Editing an antibody against a DUF4248 domain

The target is a DUF4248 domain-containing protein from Bacteroidota: MKRLEMTPKDVVQITAKSERYGREQIKKIKLHYKKQPHQILTIEEYCQYSGLDYQNILIFLNAHR

The starting antibody Fv, its heavy (H:) and light (L:) chains each numbered sequentially: VH: QVQLVQSGSELKKPGASVRISCKASGYTFTSYPINWVRQAPGQGLEWMGWIIALDGEPTYAQAFTGRFVFSLDTSVNTAYLQINSLEAGDTAVYYCARGTRTRILSLAYWGQGTLVTVSS VL: QSALTQPPSASGSPGQSVTISCTGTSSNIGQRDIVSWYQQHPGSAPKLIIYEVSKRPSGVPDRFSGSKSGNTASLTVSGLQAEDEADYYCSSLDSNTLFVFGGGTKLTVL

Folding the sequences together gives this model.
């Protein structure tokens, strides 16, 4: 099963900032992509916006249990 | 207490292979990646990559995507680094390392290092 | 060539403070609080002394402190002692290589 959604806790894992920061970042990036409230932010979209390599970030997020 | 104990030093000729072991104790082996770090004589630290202990999936840094192979034996809580077709430039100390509980890339636990010398 | 740049050397006299810098980019240090610092004495494995910018693992003296501003993380060693003479490395998550060490700084205690 492949991960799709970027969650606030995922932002905490890759930034070491707060969960509140994570929620605010996801909201900001959703607005950038003109997403509707019901649409998710994908890990790939987060990486594209943030200048991150999607494959490496996916590997990192899946390694932490 | 978490420990990582590595195999002893190796003296090899170019073209040979070597396998370094890293035996873990004091924690649940499958819960944390094992990282490999190289340090050539007089040089800095280089992250080589890691292996996910739960499923054996390795990830290699760009420079190490060829002759370097990470593997595991979970029955003996041991990670391995194999270096094939050894070159003189592979002479280095190789460390295994594990992250903290909350930050898997903040390497809190280190093996003692294994010196591999490649000499003709 | 490392994405994290450290000065190659630093020095101080006993009792003084020394600060070692680690400069990266917005994509590793600037937007992330995942900077770690390692101390390495000759012949020994590295030791984690700072993680998440400023947190000390148990057993690390409080004279070691970390901070960051913009794209630069800093390690400060106060009350410098002879045993602090060692190599120091920063590290961070890096999106292109997943993980990166700084090039290292040799700290000499005069």
């Amino acid at each position: 099963m492949k991960r799709l959604e970027m969650t606030p806790k995922d932002v905490v894992q890759i930034t070491a900032k707060s969960e509140r920061y994570g929620r605010e970042q996801i909201k900001k990036i959703k607005l950038h992509y003109k997403k509707q409230p019901h649409q998710i932010l994908t890990i790939e979209e987060y990486c594209q916006y943030s200048g991150l390599d999607y494959q490496n970030i996916l590997i990192f997020l899946n390694a932490h249990r | 207490q978490v420990q990582l104990v590595q195999s002893g030093s190796e003296l090899k000729k170019p073209g040979a292979s070597v396998r370094i072991s890293c035996k873990a104790s004091g924690y649940t082996f499958t819960s944390y990646p094992i990282n490999w770090v190289r340090q050539a004589p007089g040089q800095g630290l280089e992250w080589m990559g890691w292996i996910i202990a739960l499923d054996g999936e390795p990830t290699y840094a760009q420079a190490f995507t060829g002759r370097f192979v990470f593997s595991l034996d979970t029955s003996v809580n041991t990670a391995y680094l194999q270096i094939n077709s050894l070159e003189a430039g592979d002479t280095a100390v190789y460390y295994c390392a594990r992250g903290t509980r909350t930050r898997i890339l903040s390497l809190a636990y280190w093996g003692q290092g294994t010196l591999v010398t490649v000499s003709s | 060539q490392s994405a994290l740049t450290q000065p190659p050397s630093a020095s101080g006299s006993p009792g003084q403070s020394v600060t070692i810098s680690c400069t990266g980019t917005s994509s590793n240090i600037g937007q992330r609080d995942i900077v770690s610092w390692y101390q390495q004495h000759p012949g020994s494995a590295p030791k984690l002394i700072i993680y998440e910018v400023s947190k000390r693992p148990s057993g690390v003296p409080d004279r070691f402190s970390g901070s960051k501003s913009g794209n630069t993380a800093s390690l400060t060693v106060s009350g410098l002692q002879a045993e602090d003479e060692a190599d120091y490395y920063c590290s961070s998550l890096d999106s292109n290589t997943l993980f990166v060490f700084g090039g290292g700084t040799k700290l000499t205690v005069l």

Every structure and binding outcome here is a model's prediction, not a measurement.

Is the L:R32K + L:D33E + L:L98F variant worse at binding than the starting design? Yes, it is predicted to be worse, so the start remains the incumbent. Originally, L:Arg32 hydrogen-bonds to the backbone of target Ile14, L:Asp33 forms a salt bridge with target Lys17, and L:Leu98 rests against target Asn56 and Phe60. The variant cannot be placed reliably, so we cannot tell which contact suffers.

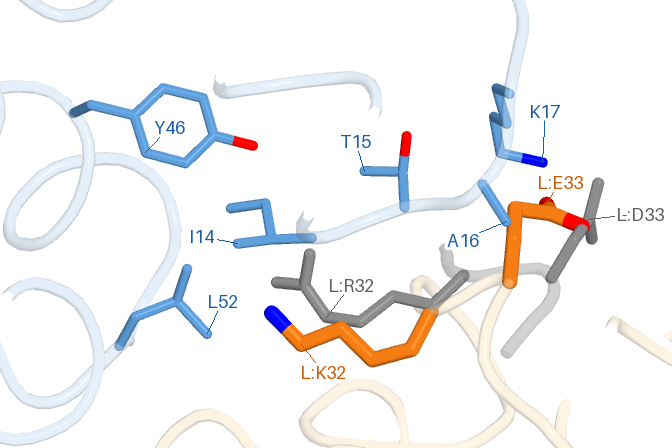
L:D33E and L:R32K laid onto the earlier pose near target Ile14 to Lys17 and Leu52, with old side chains gray, new ones orange and target residues blue. In every panel, a dashed line is a polar contact in that particular model; the description keeps to bonds found in a majority of the models.

Is there any binding benefit from H:L54Y? Yes, a predicted benefit, and this becomes the incumbent. The leucine, in CDR-H2, touches only target Arg65. Tyrosine keeps that contact, reaches target Asn62 and hydrogen-bonds to its backbone. A longer side chain with a polar tip plausibly suits this end of the helix.

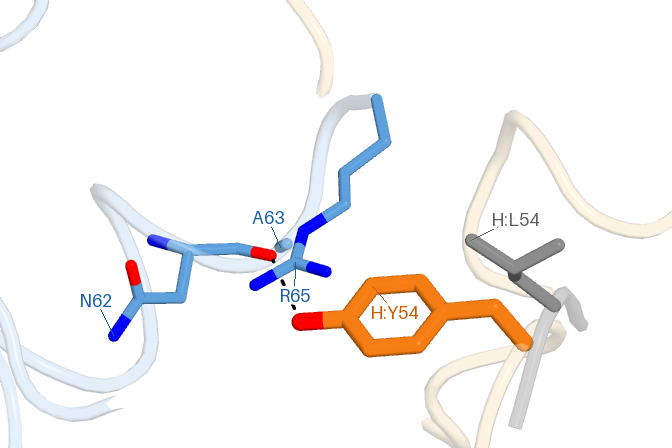
H:L54Y beside target Asn62, Ala63 and Arg65.

Where does H:P33A + H:D55F + L:R32Y belong: stronger binder, weaker binder or no change? Much weaker, by prediction, and it is dropped. In the incumbent, H:Pro33 grazes target Ala63, H:Asp55 has no lasting contact, and L:Arg32 engages target Ile14 and Leu52. With no trustworthy model of the new complex, no single edit can be blamed.

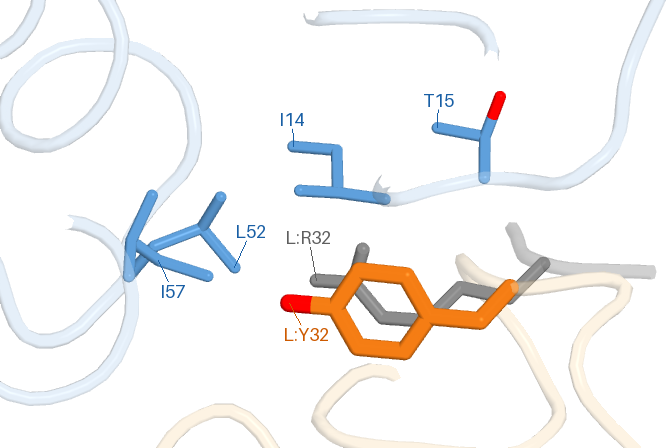
L:R32Y with target Ile14, Thr15, Leu52 and Ile57.

Does L:I34K bind worse than the incumbent? Yes, far worse in the prediction, so isoleucine stays. This CDR-L1 residue lies against target Thr15 and Ala16. A charge may be hard to accommodate among its present neighbors, but the variant's placement is too uncertain to confirm that.

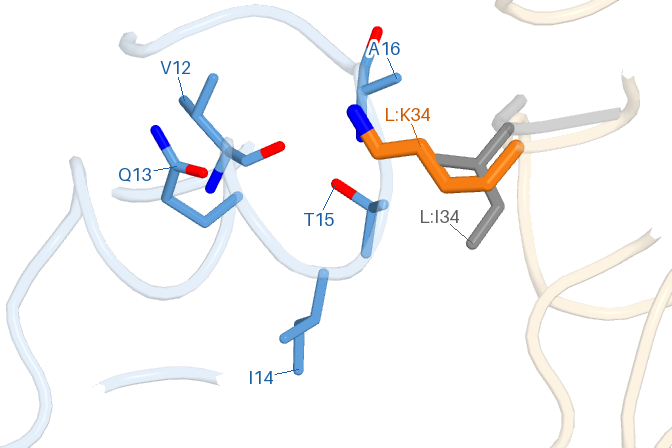
L:I34K laid onto the earlier pose beside target Val12 to Ala16.

Is anything gained from H:T59Y + H:R103G + L:E52K? No, the set is a predicted liability and is discarded. H:Thr59 brushes target Ile59, L:Glu52 touches target Ala16, and H:Arg103 hydrogen-bonds to the backbone of target Val12 and Gln13. Glycine removes that long donor side chain, but without a dependable structure this is only one possible cause.

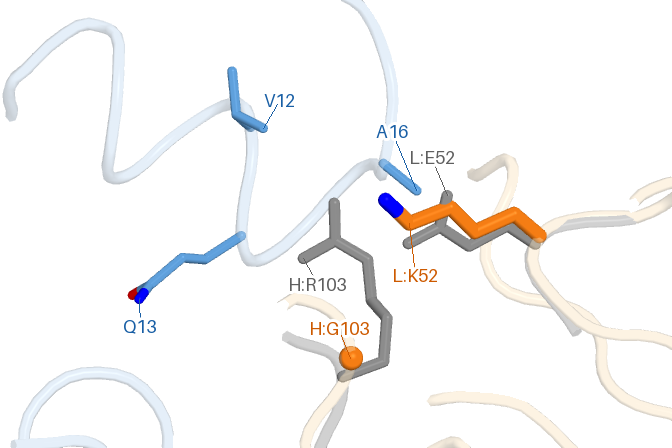
H:R103G and L:E52K near target Val12, Gln13 and Ala16.

How would you sort H:P33V + H:T102R + L:R32F: stronger, weaker or unchanged? Far stronger, as modelled, and all three are carried forward. L:Phe32 gives up arginine's hydrogen bond and lies against target Ile14, Thr15 and Leu52, a largely nonpolar patch suited to a ring. Where H:Thr102 only skimmed target Gln13, H:Arg102 bonds to it through its own backbone. H:Val33, like the proline, just grazes target Ala63.

Nearby, L:Gln31 gains contacts with target Ser50 and Leu52, and L:Ile34 reaches target Phe60, while H:Tyr54 loses its hydrogen bond and its contact with target Arg65. The credit belongs to the set.

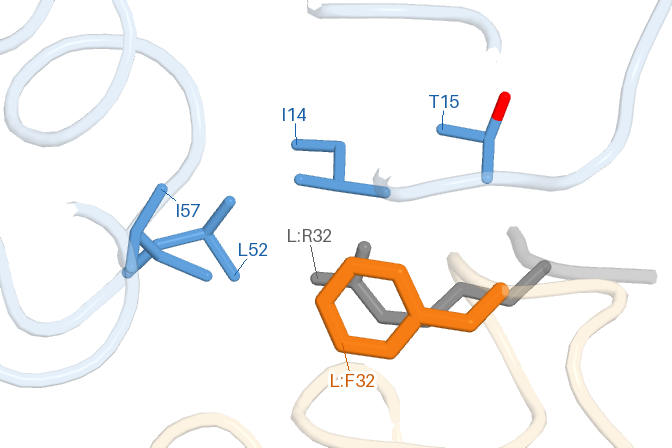
L:R32F with target Ile14, Thr15, Leu52 and Ile57.

Is the L:S95T variant a worse binder than the incumbent? No, they are predicted to be comparable, and serine stays. Both small hydroxyl residues, here in CDR-L3, touch target Leu52, hydrogen-bond to the backbone of target Asp53, and bond through their own backbone to target Asn56. The extra methyl seems tolerated, although L:Gln31 slips off target Leu52.

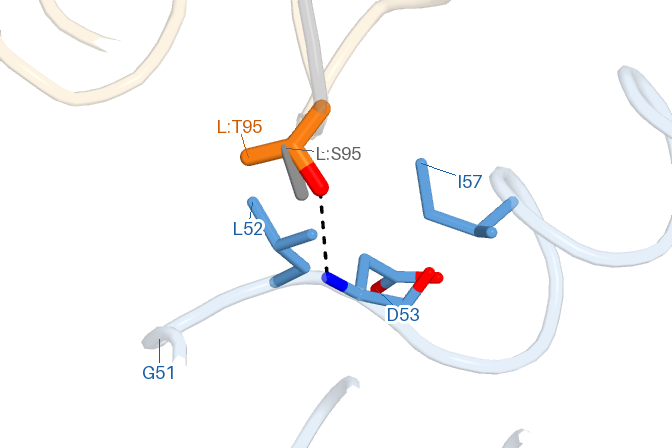
L:S95T near target Gly51, Leu52, Asp53 and Ile57.

Does L:L98V bring any binding benefit? None; it is a predicted liability, and leucine is kept. Both residues touch target Asn56, so the contacts do not explain the loss. Perhaps the shorter valine fills this part of CDR-L3 less well.

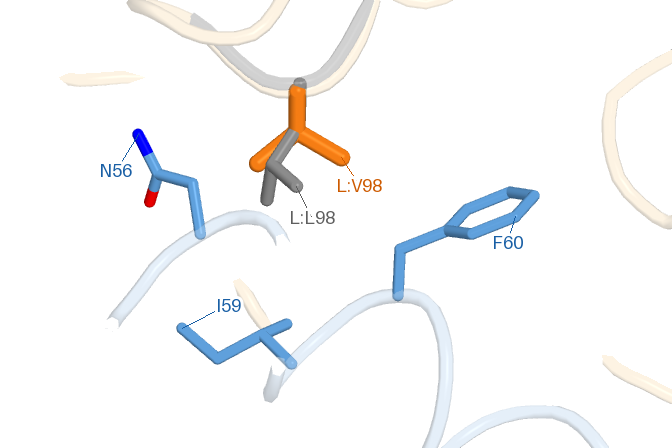
L:L98V facing target Asn56, Ile59 and Phe60.

Stronger, weaker or no change: which describes H:L105V + L:D33E + L:L98I? Much weaker, the model says, and the incumbent stands. H:Leu105 sits against target Phe60, which valine scarcely reaches. L:Glu33 keeps the backbone hydrogen bond to target Thr15 but loses aspartate's salt bridge to target Lys17: the same charge does not guarantee the same geometry. L:Ile98 adds a contact with target Ile59. Either loss could matter, but neither is isolated.

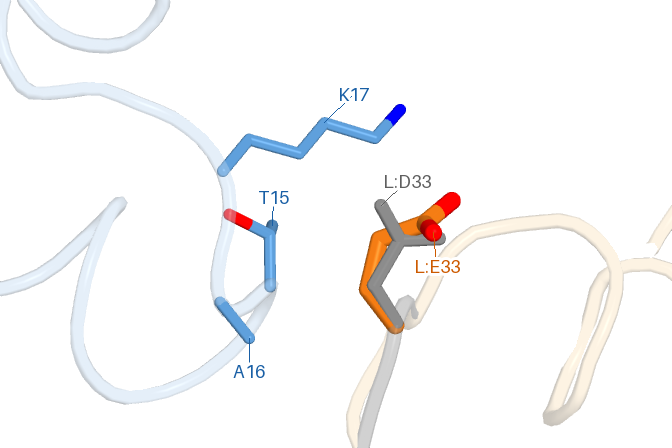
L:D33E beside target Thr15, Ala16 and Lys17.

Does H:I104T + H:L105W + L:L93F bind worse than the incumbent? Yes, it is expected to be far worse and is set aside. All three original side chains meet target Phe60. H:Thr104 leaves that ring and hydrogen-bonds to target His64. H:Trp105 and L:Phe93 still touch the ring, but the latter trades target Ile14 for Ile57, and H:Trp50 loses its hold on target Phe60. The new polar bonds apparently cannot repay a disturbed hydrophobic cluster.

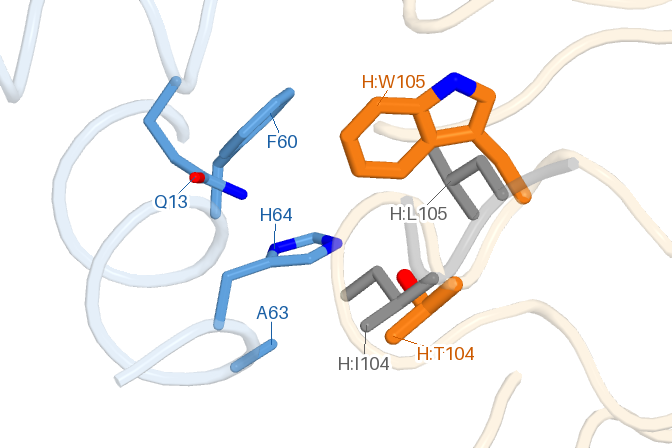
H:I104T and H:L105W among target Gln13, Phe60, Ala63 and His64.

Is there a benefit from H:V33I + L:S95D + L:T97P? None; the predicted cost is large, and the set is dropped. H:Ile33 still only grazes target Ala63. L:Asp95 keeps serine's bonds but lies against target Asp53, where like charges may repel. L:Pro97 loses threonine's faint contact with target Asn56, and the backbone bonds from L:Asn96 to that residue and from H:Arg102 to target Gln13 disappear, though L:Asn96 gains a side-chain bond instead. Charge and loop shape are both suspects.

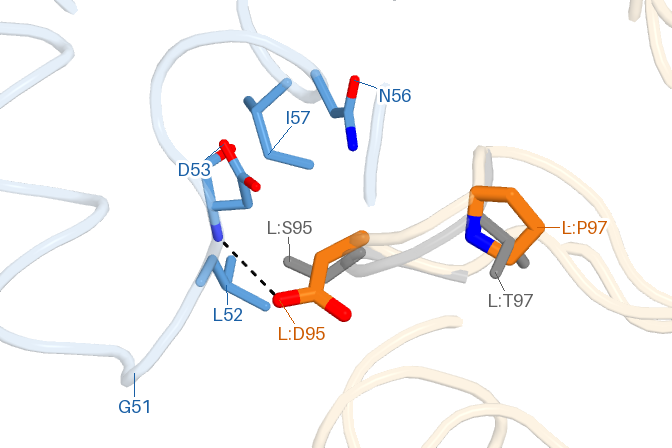
L:S95D and L:T97P near target Gly51 to Asp53, Asn56 and Ile57.

Which bin takes H:R103Q + H:L105M + L:F32W: stronger, weaker or unchanged? Far weaker, by prediction, so none is kept. The edits replace H:Arg103, bonded to the backbone of target Val12, H:Leu105 on target Phe60, and the ring against target Ile14, Thr15 and Leu52. No reliable arrangement emerges, leaving the cause open.

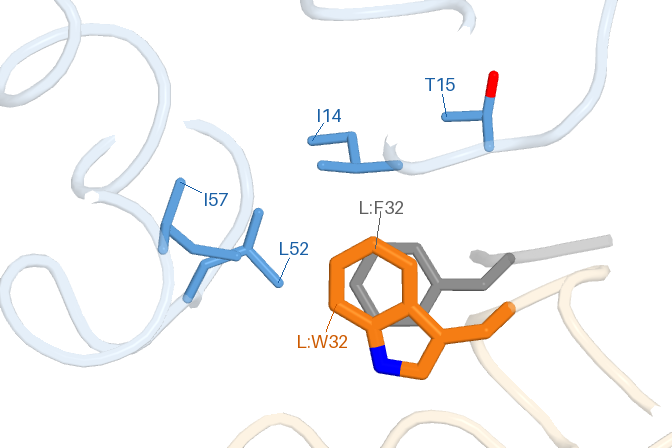
L:F32W with target Ile14, Thr15, Leu52 and Ile57.

Is L:F32M worse at binding than the incumbent? No, the two are comparable as computed, and phenylalanine stays. Of the ring's three partners, methionine retains only target Leu52, while L:Ile34 picks up target Thr15 and leaves Phe60. This suggests that nonpolar bulk serves here without needing to be aromatic.

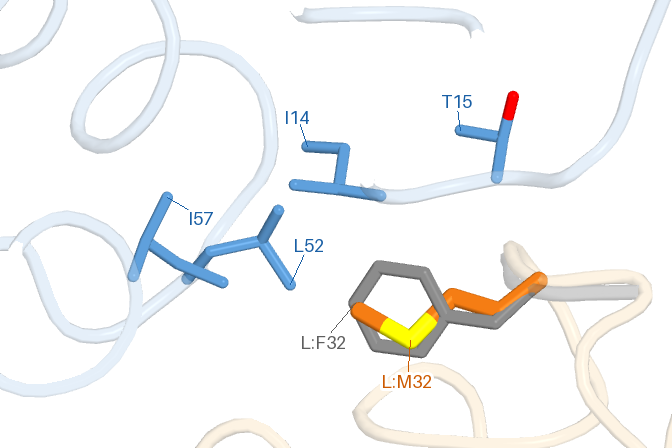
L:F32M with target Ile14, Thr15, Leu52 and Ile57.

Does binding gain anything from L:S95K? No, it is a large predicted liability, and serine remains. Lysine keeps the contacts with target Leu52 and Asn56 but swaps the hydrogen bond to the backbone of target Asp53 for one to Gly51. New bonds from CDR-H3 to target His64 and Arg65 do not rescue it. Since threonine is tolerated, the site probably prefers a short hydroxyl side chain.

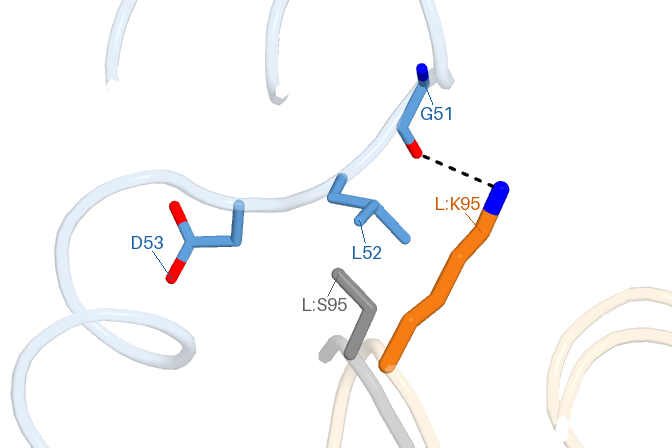
L:S95K beside target Gly51, Leu52 and Asp53.

Would you file L:E52H under stronger, weaker or no change? No predicted change, and the incumbent holds. Glutamate and histidine both touch target Ala16 from CDR-L2, so the negative charge appears dispensable. H:Arg103 also loses its contacts with target Val12 and Ala16, at no evident net cost.

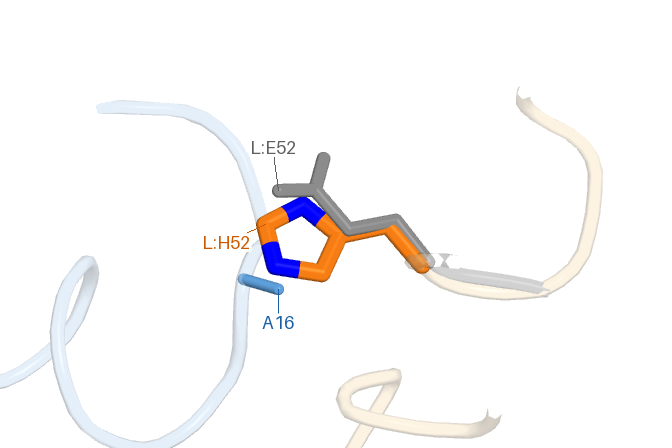
L:E52H next to target Ala16.

Is the L:Q31F + L:I34K + L:S95T variant worse than the incumbent? No, it is predicted to bind better, and it takes over. L:Phe31 gives up glutamine's hydrogen bond to target Ser50 and lies across target Thr15, Ser50 and Leu52, while L:Phe32 shifts from target Leu52 to Ile57. L:Lys34 leaves target Phe60, runs along Ile14 to Ala16 and hydrogen-bonds to the backbone of Gln13, as H:Arg103 withdraws from that stretch. L:Thr95 keeps serine's contacts.

Recall that L:I34K alone fared very badly in an earlier design. Perhaps the changed neighbors now let its carbon chain lie flat and its amine find a partner, although no variant separates its contribution from that of L:Phe31.

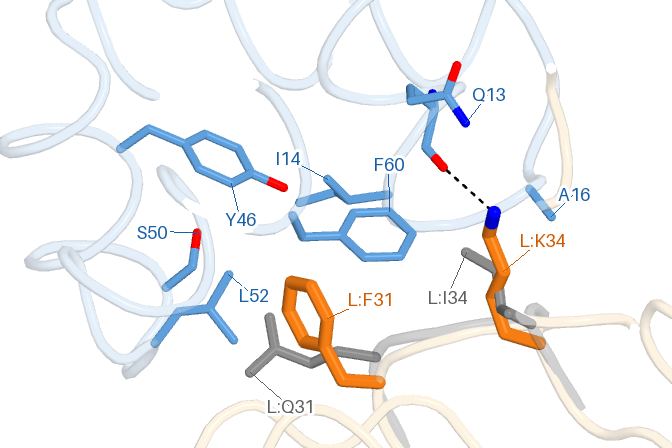
L:I34K and L:Q31F among target Gln13, Ile14, Ala16, Ser50, Leu52 and Phe60.

Is there any binding benefit from L:N96P? None; it is a predicted liability, and asparagine stays. The backbone hydrogen bond to target Asn56 survives, so the contacts offer no explanation. Proline may constrain CDR-L3 unfavorably.

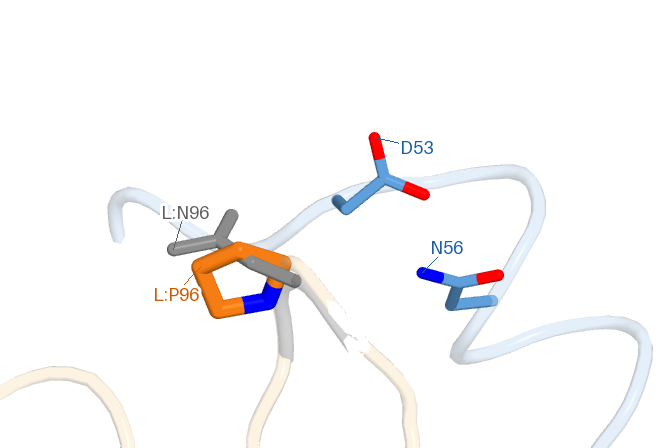
L:N96P near target Asp53 and Asn56.

The best design overall carries H:P33V + H:L54Y + H:T102R + L:Q31F + L:R32F + L:I34K + L:S95T. It has a confidently modelled interface and is predicted to bind far better than the start.

Its sequence is: VH: QVQLVQSGSELKKPGASVRISCKASGYTFTSYVINWVRQAPGQGLEWMGWIIAYDGEPTYAQAFTGRFVFSLDTSVNTAYLQINSLEAGDTAVYYCARGTRRRILSLAYWGQGTLVTVSS VL: QSALTQPPSASGSPGQSVTISCTGTSSNIGFFDKVSWYQQHPGSAPKLIIYEVSKRPSGVPDRFSGSKSGNTASLTVSGLQAEDEADYYCSSLDTNTLFVFGGGTKLTVL

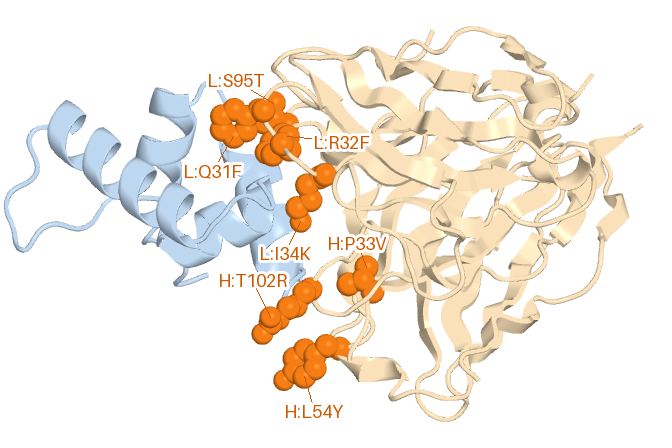
The whole final complex, with the target pale blue, the binder pale orange and side chains that differ from the start as orange spheres.

So what does this target want? The predictions favor a hydrophobic cluster around target Phe60, supplied by H:Trp50, H:Ile104, H:Leu105 and L:Leu93, and nonpolar cover over target Ile14, Thr15, Leu52 and Ile57, supplied by phenylalanines at L:31 and L:32. Methionine also serves at L:32 in the design where it is tried.

Around these patches, they favor well-placed polar groups: a short hydroxyl at L:95 for the backbone of target Asp53, aspartate at L:33 for target Thr15 and Lys17, and backbone bonds from L:Asn96 to target Asn56 and H:Arg102 to target Gln13. Tyrosine is preferred to leucine at H:54, beside target Arg65, which H:Asp55 meets in a salt bridge. Lysine at L:34 fits only in the right company.

The predictions argue against lysine at L:95, proline at L:96 and valine at L:98. Less directly, because the edits come in groups, they discourage aspartate at L:95, glutamate at L:33 and reshaping the side chains around target Phe60, even in exchange for extra hydrogen bonds.